# A two-helix minibinder against a DUF4440 protein

The surface this binder covers, on a DUF4440 domain-containing protein from Roseovarius, takes in a helix, neighbouring loops and parts of several strands. It mixes nonpolar side chains with glycines, prolines and a few polar or charged residues.

Target: MADSVTDAIEARSLEFEAAFNAGDSAAVATLYAPDAAILPPGVTRIDGREKIAAFWAGAIESGLADLDLIAAEVIATGDSALDVGTLTLSAPGENGERVVVAAKYVVHWIQIDGIWHLHRDIWNLGQ

Starting binder: NAGELFYILVMLLVIMEKLRREIRELREEGDEEGAEEVKEEYREYSEIFEEFAEEFEKWFDEQ

Folding the sequences together gives this model.
Amino acid sequence: MADSVTDAIEARSLEFEAAFNAGDSAAVATLYAPDAAILPPGVTRIDGREKIAAFWAGAIESGLADLDLIAAEVIATGDSALDVGTLTLSAPGENGERVVVAAKYVVHWIQIDGIWHLHRDIWNLGQ
Amino acid sequence: NAGELFYILVMLLVIMEKLRREIRELREEGDEEGAEEVKEEYREYSEIFEEFAEEFEKWFDEQ
């Protein structure tokens, strides 16, 4: 049970990675629950798929790319799970060079009709 | 535009994370004077970040 839930959540995380790296913010947003929220560093929480799609579209437009999600711990109970992990991505630097940016995250996942969705997603920079 | 605001906020966060790490390293070395100087630099960037974060939130609320 726990191994299959971890595998399912990891598969969703890979879908997130692939959608982001393809520049497909609409696809990224579909991985979130309809009532999901993101909590980006230093700004007010953002609610709902439509606004979440707009947030990720802005991030992609800013030049963020090369998302690499690094496996973390997953703790699941029923239709709820916590996922704690890290990631790297690249951003354009002052002179156009690519700068690696590292972050750590906590995602609360919920299962809806057998499919895991991001429900609350918080991150900040650093390892 | 939205891409520009996102970029500015991200780069400010990168700078601030680097400064936080430097403060931690200076304190581990016992250099409290150096750590306080870097903390002042961090505060300056934090104030700039807050200004751009307000602009981002205004723009985002209009979407």

The binder's first helix lies against the target's Phe55 to Leu64 region and reaches Pro41, Pro92, Val101 and Leu125. Its second helix runs past the target's Gly42 to Ile46 loop toward Lys51, Ala54 and Phe55.

All structures here are predictions, and every effect on binding is computed from them rather than measured. Each candidate carries one binder mutation and is compared with the baseline, the best design so far.

## L13V

What happens when binder Leu13 shrinks to valine? L13V is predicted to bind far worse. In the first helix, leucine rests against the target's Pro41 and Leu125, whereas the candidate has no reliable placement. Valine may fall short of those residues, and its branching near the backbone suits helices less well.

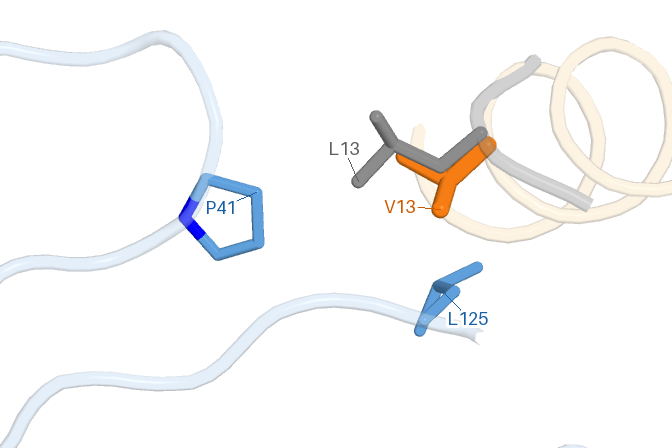
L13V laid onto the baseline's pose beside Pro41 and Leu125, with the old side chain gray, the new one orange and target residues blue. Throughout, dashed lines are the polar contacts of just the one model drawn; the discussion ignores those that don't recur across predictions.

## G3A

Does a methyl group at binder position 3 matter? G3A is predicted to be neutral. Gly3, early in the first helix, only grazes the target's Gly58, Glu61 and Ser62. Alanine settles against Glu61, apparently too small a gain to count, so glycine stays.

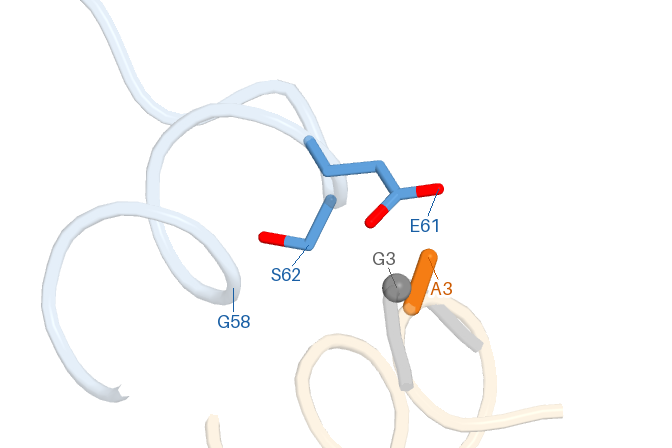
G3A with target Gly58, Glu61 and Ser62.

## E57W

How does tryptophan fare in place of binder Glu57? With E57W, computed binding goes down sharply. From the second helix, glutamate touches the target's Val43 and hydrogen-bonds to Thr44, including its backbone. The candidate cannot be positioned with confidence, perhaps because the large ring crowds this loop.

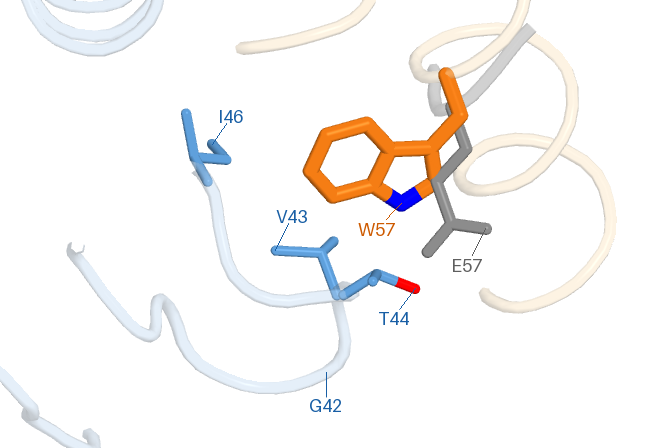
E57W with target Gly42, Val43, Thr44 and Ile46.

## F49Y

What does adding a hydroxyl to binder Phe49 do? F49Y ranks worse. The second-helix phenylalanine lies over the target's Gly42, where the absence of a side chain lets a flat ring approach the backbone. Tyrosine leaves the binding mode uncertain; its hydroxyl may lack room or a polar partner.

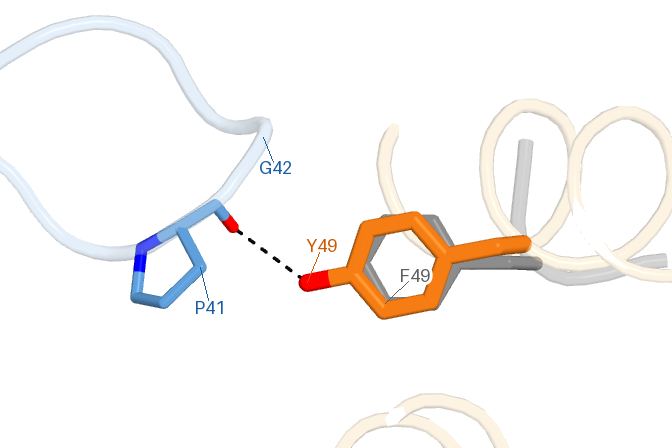
F49Y with target Pro41 and Gly42.

## E57L

And leucine at binder position 57? E57L is predicted to be strongly deleterious. No dependable arrangement replaces glutamate's contacts with target Val43 and Thr44. As with tryptophan, nonpolar bulk may fit poorly against the loop's polar backbone.

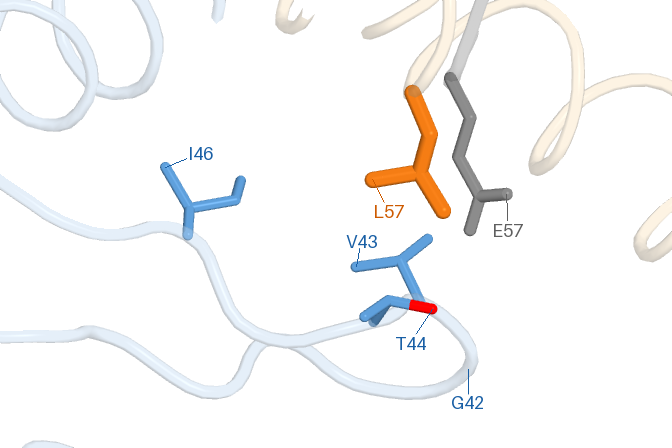
E57L with target Gly42, Val43, Thr44 and Ile46.

## F49I

Can an aliphatic side chain stand in for binder Phe49? F49I ranks far worse. The complex becomes uncertain, suggesting that hydrophobicity alone is insufficient: branched isoleucine offers no flat face to lay over the target's Gly42.

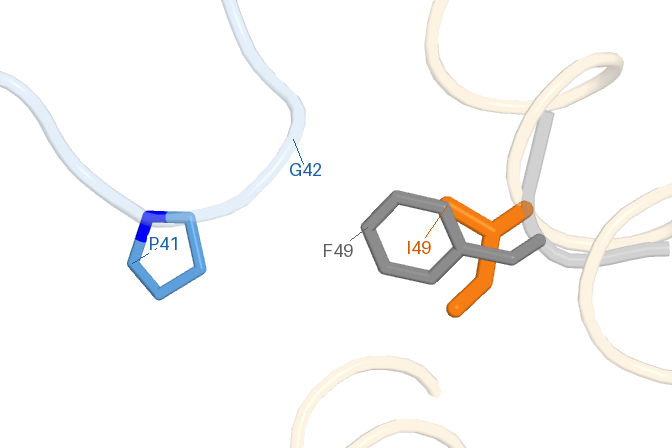
F49I laid onto the baseline's pose, with target Pro41 and Gly42.

## F6W

How does a larger ring do at binder position 6? The modelled interface deteriorates with F6W. Phe6, in the first helix, nestles against Phe55, Gly58, Ala59 and Ser62 of the target's helix. Tryptophan yields no trustworthy placement and may be too broad for that patch.

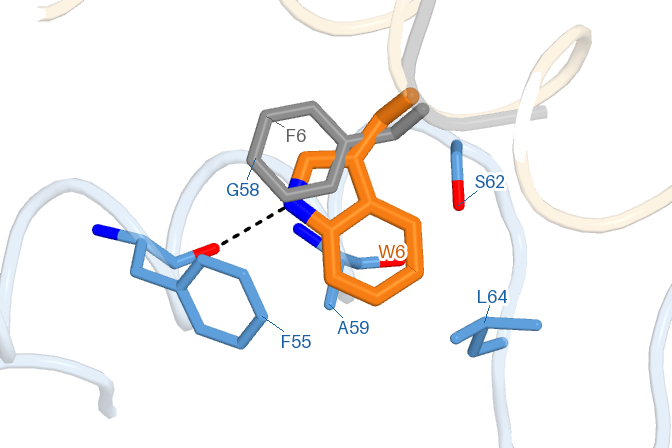
F6W with target Phe55, Gly58, Ala59, Ser62 and Leu64.

## F49W

What about tryptophan at binder position 49? F49W is predicted to bind far worse. It is aromatic, like the phenylalanine covering target Gly42, yet its position on the target is unresolved. Together with tyrosine and isoleucine, this suggests that both size and shape matter here.

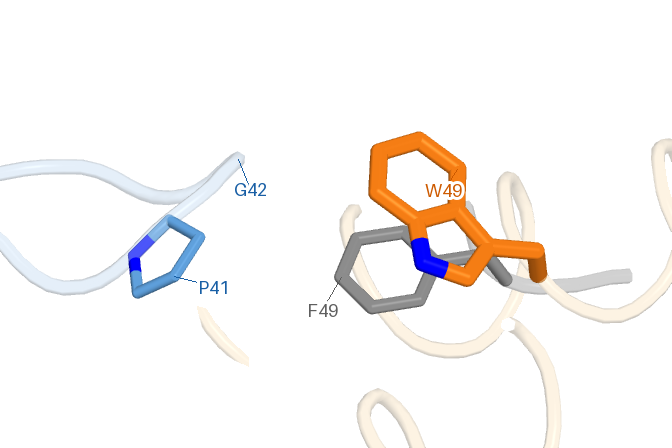
F49W with target Pro41 and Gly42.

## L13I

Is isoleucine interchangeable with binder Leu13? Computed binding drops steeply with L13I. No convincing complex emerges to compare with leucine's fit against target Pro41 and Leu125. Since the residues are isomers, volume is an unlikely cause. Branching near the backbone, shared with valine, is more plausible.

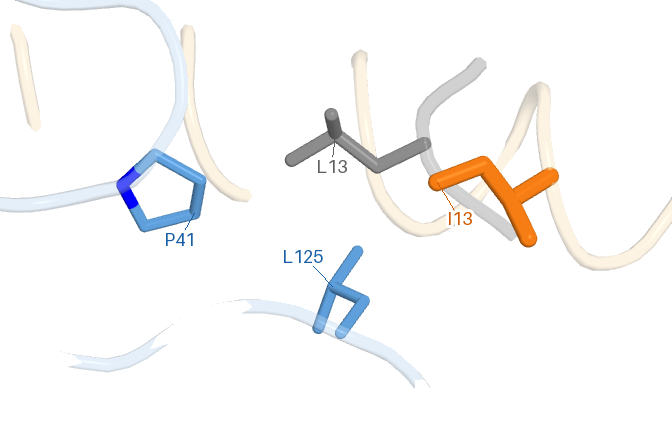
L13I with target Pro41 and Leu125.

## F6I

What follows from swapping binder Phe6 for isoleucine? F6I is predicted to bind better and becomes the baseline. Ile6 keeps the contacts with target Phe55, Gly58, Ala59 and Ser62. Elsewhere, binder Tyr7, Phe56 and Glu57 gain packing against target Ser62, Ile46 and Thr44 respectively, while binder Glu17 leaves target Leu125. The smaller side chain may let both helices seat more closely.

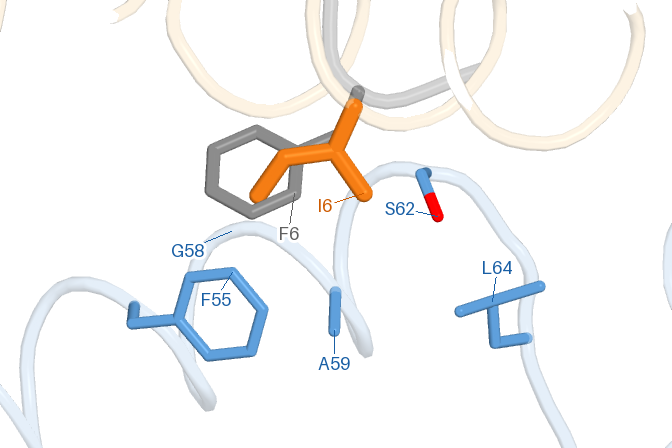
F6I with target Phe55, Gly58, Ala59, Ser62 and Leu64.

## I6V

What if binder Ile6 is trimmed to valine? I6V ranks far worse. Isoleucine's fit against the target's helix gives way to an uncertain placement. Valine, one carbon smaller, may underfill a site that tryptophan seems to overfill.

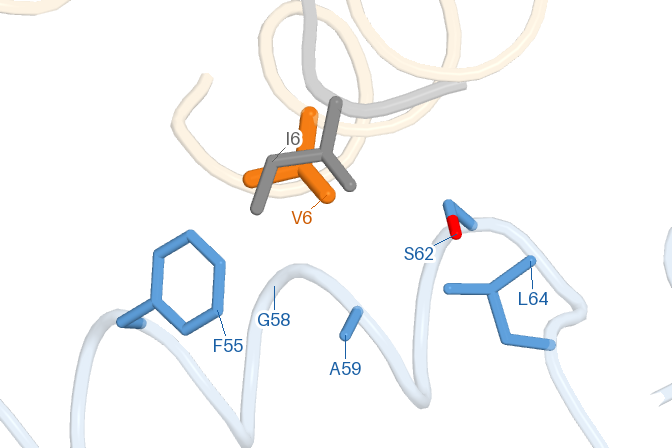
I6V with target Phe55, Gly58, Ala59, Ser62 and Leu64.

## F60I

How does isoleucine compare with binder Phe60, late in the second helix? The modelled interface improves greatly, and F60I joins F6I in the baseline. Phenylalanine touches target Ile46, Lys51, Ala54 and Phe55; isoleucine keeps only Ile46 and Lys51.

Other binder residues shift, however. Trp59 now meets target Ala54, and the backbones of Gly3 and Asp61 hydrogen-bond to target Glu61 and Lys51 respectively. Binder Ile6 loses target Phe55, and Glu57 gives up a hydrogen bond to target Thr44 while keeping the one to its backbone. Removing the ring plausibly lets the whole binder settle into a better fit.

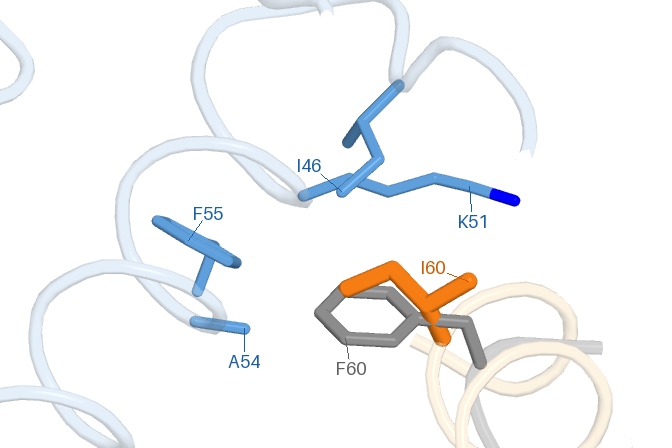
F60I with target Ile46, Lys51, Ala54 and Phe55.

## A53F

What does a ring do in place of binder Ala53? A53F is predicted to be highly deleterious. This second-helix alanine just brushes the target's Gly42 and Val43, and phenylalanine leaves no credible binding mode. The light contact probably reflects a narrow gap with little room to fill.

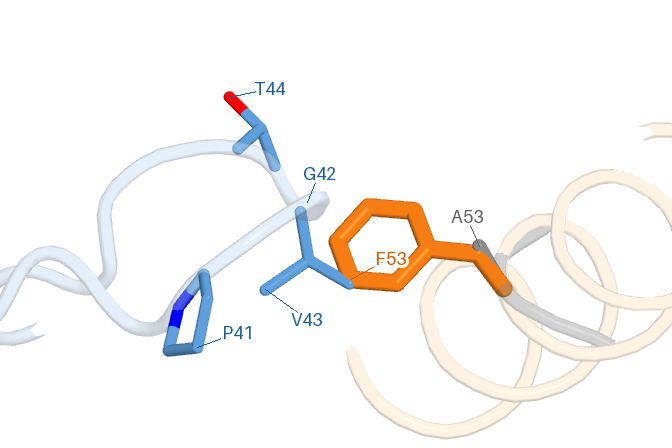
A53F laid onto the baseline's pose, with target Pro41, Gly42, Val43 and Thr44.

## Y7T

Can threonine take over from binder Tyr7? Computed binding goes down with Y7T. From the first helix, tyrosine leans on target Ser62 and Pro92 and hydrogen-bonds to Pro92's backbone. Threonine instead bonds to Ser62's backbone, and binder Val14 loses target Val101. Binder Glu57 regains its bond to target Thr44 and Ile60 reaches target Phe55, but these gains apparently cannot replace the ring's packing and reach.

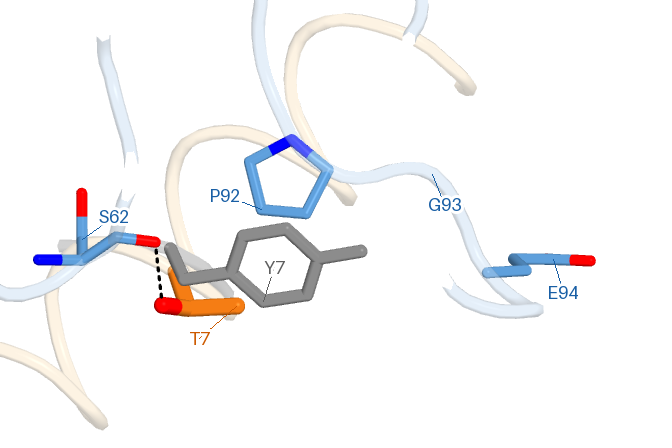
Y7T with target Ser62, Pro92, Gly93 and Glu94.

## M11R

Does a positive charge at binder position 11 change things? M11R ranks about the same and is not kept. Met11, in the first helix, skims target Ala91 and Pro92, while arginine rests on Gly93. Binder Tyr7 moves its hydrogen bond from the Pro92 backbone to that of Gly93, and binder Val14 and Asp61 lose target Val101 and Lys51. The gains and losses seem to cancel.

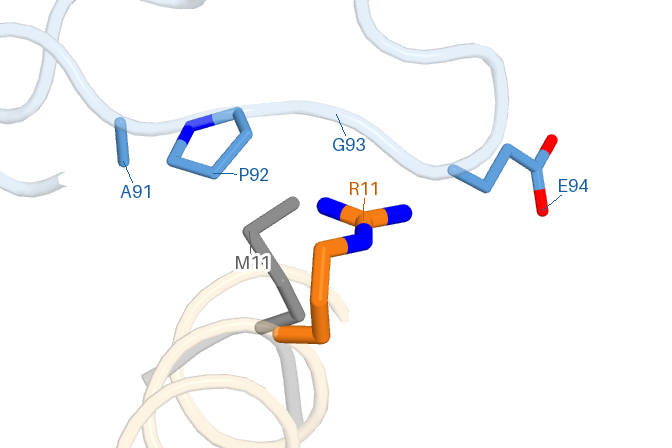
M11R with target Ala91, Pro92, Gly93 and Glu94.

## V14I

What does an extra carbon bring to binder Val14? V14I leaves computed binding essentially unchanged, so valine stays. Either side chain reaches from the first helix to the target's Val101, and the added carbon finds no new partner.

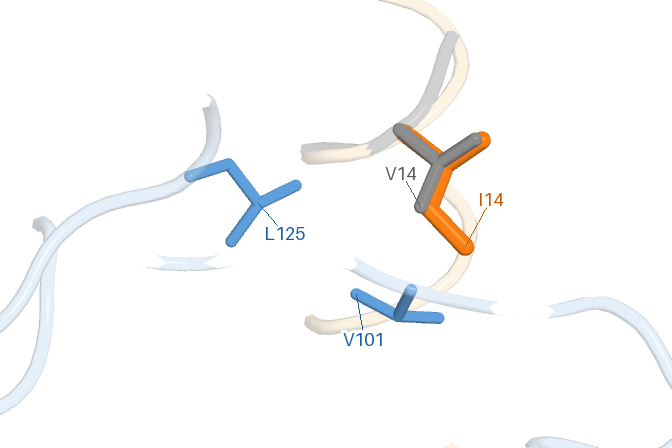
V14I with target Val101 and Leu125.

## D61E

Does lengthening binder Asp61 matter? D61E is predicted to be neutral, and the baseline stands. Near the second helix's end, both residues hydrogen-bond to target Lys51 through their own backbone, which likely makes side-chain length unimportant. Binder Ile6 regains target Phe55 without evident benefit.

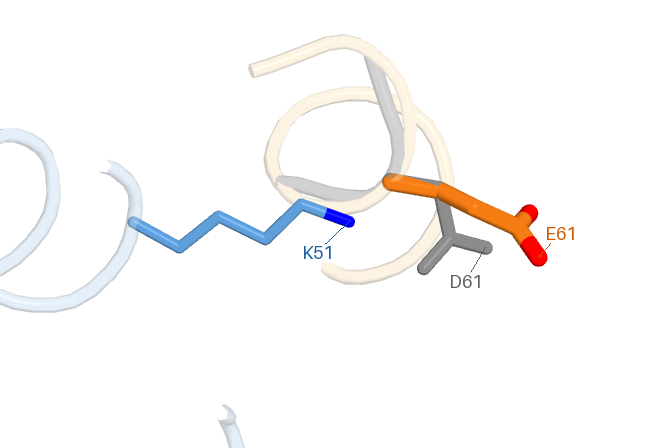
D61E with target Lys51.

## E57A

What happens when binder Glu57 is cut back to alanine? E57A ranks level with the baseline and is not adopted. Alanine still touches target Thr44 but loses Val43 and the hydrogen bond to Thr44's backbone. Binder Ile6 and Trp59 gain target Phe55, and Phe56 gains Thr44, while Ile60 and Asp61 part from Lys51.

Glutamate's hydrogen bond therefore looks dispensable in this baseline. Tryptophan and leucine, tried in the starting design, more likely suffer from their nonpolar bulk than from losing that bond.

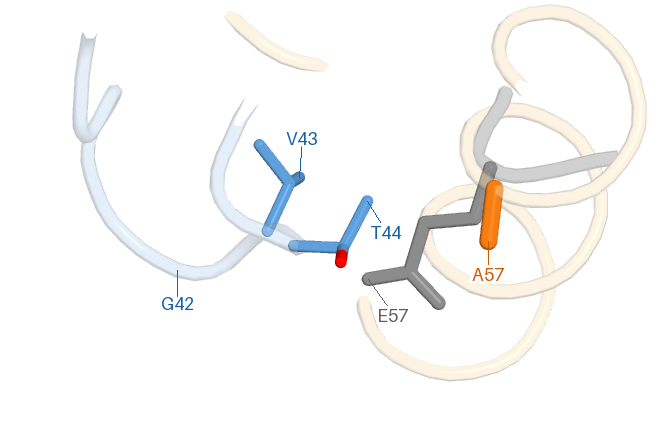
E57A with target Gly42, Val43 and Thr44.

## The resulting design

The best design is F6I+F60I. It is predicted to bind far better than the starting binder, with a confidently modelled interface.

Final binder: NAGELIYILVMLLVIMEKLRREIRELREEGDEEGAEEVKEEYREYSEIFEEFAEEFEKWIDEQ

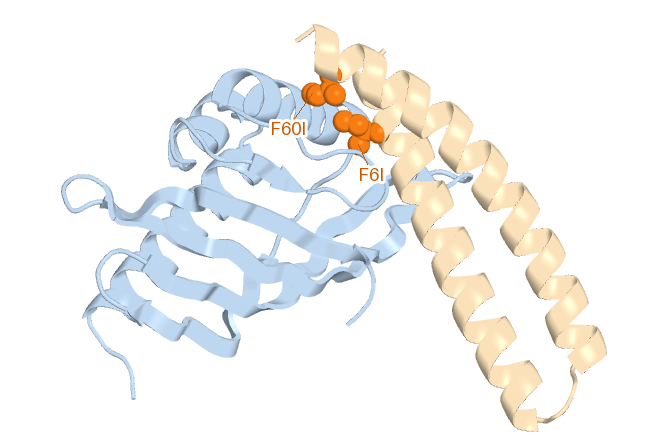
The final complex, with the target pale blue, the binder pale orange and the F6I+F60I side chains as orange spheres.

## What this target wants from a binder

The predictions favor closely fitted nonpolar side chains on both binder helices. On the first, that means isoleucine at 6 against the target's helix, tyrosine at 7 reaching Pro92, and leucine at 13 against Pro41 and Leu125. On the second, they favor phenylalanine at 49 over the target's Gly42 and isoleucine at 60 against Ile46 and Lys51. Binder Val10, Phe56 and Trp59 also contribute packing, though no candidate varies them.

Binder positions 3, 11, 14 and 61 tolerate the substitutions tried, and 57 accepts glutamate or alanine. The models argue against tryptophan or valine at 6, threonine at 7, branching near the backbone at 13, and tyrosine, tryptophan or isoleucine at 49. They also disfavor nonpolar bulk at 53 and 57, where the binder passes close to the target's Gly42 to Thr44 loop.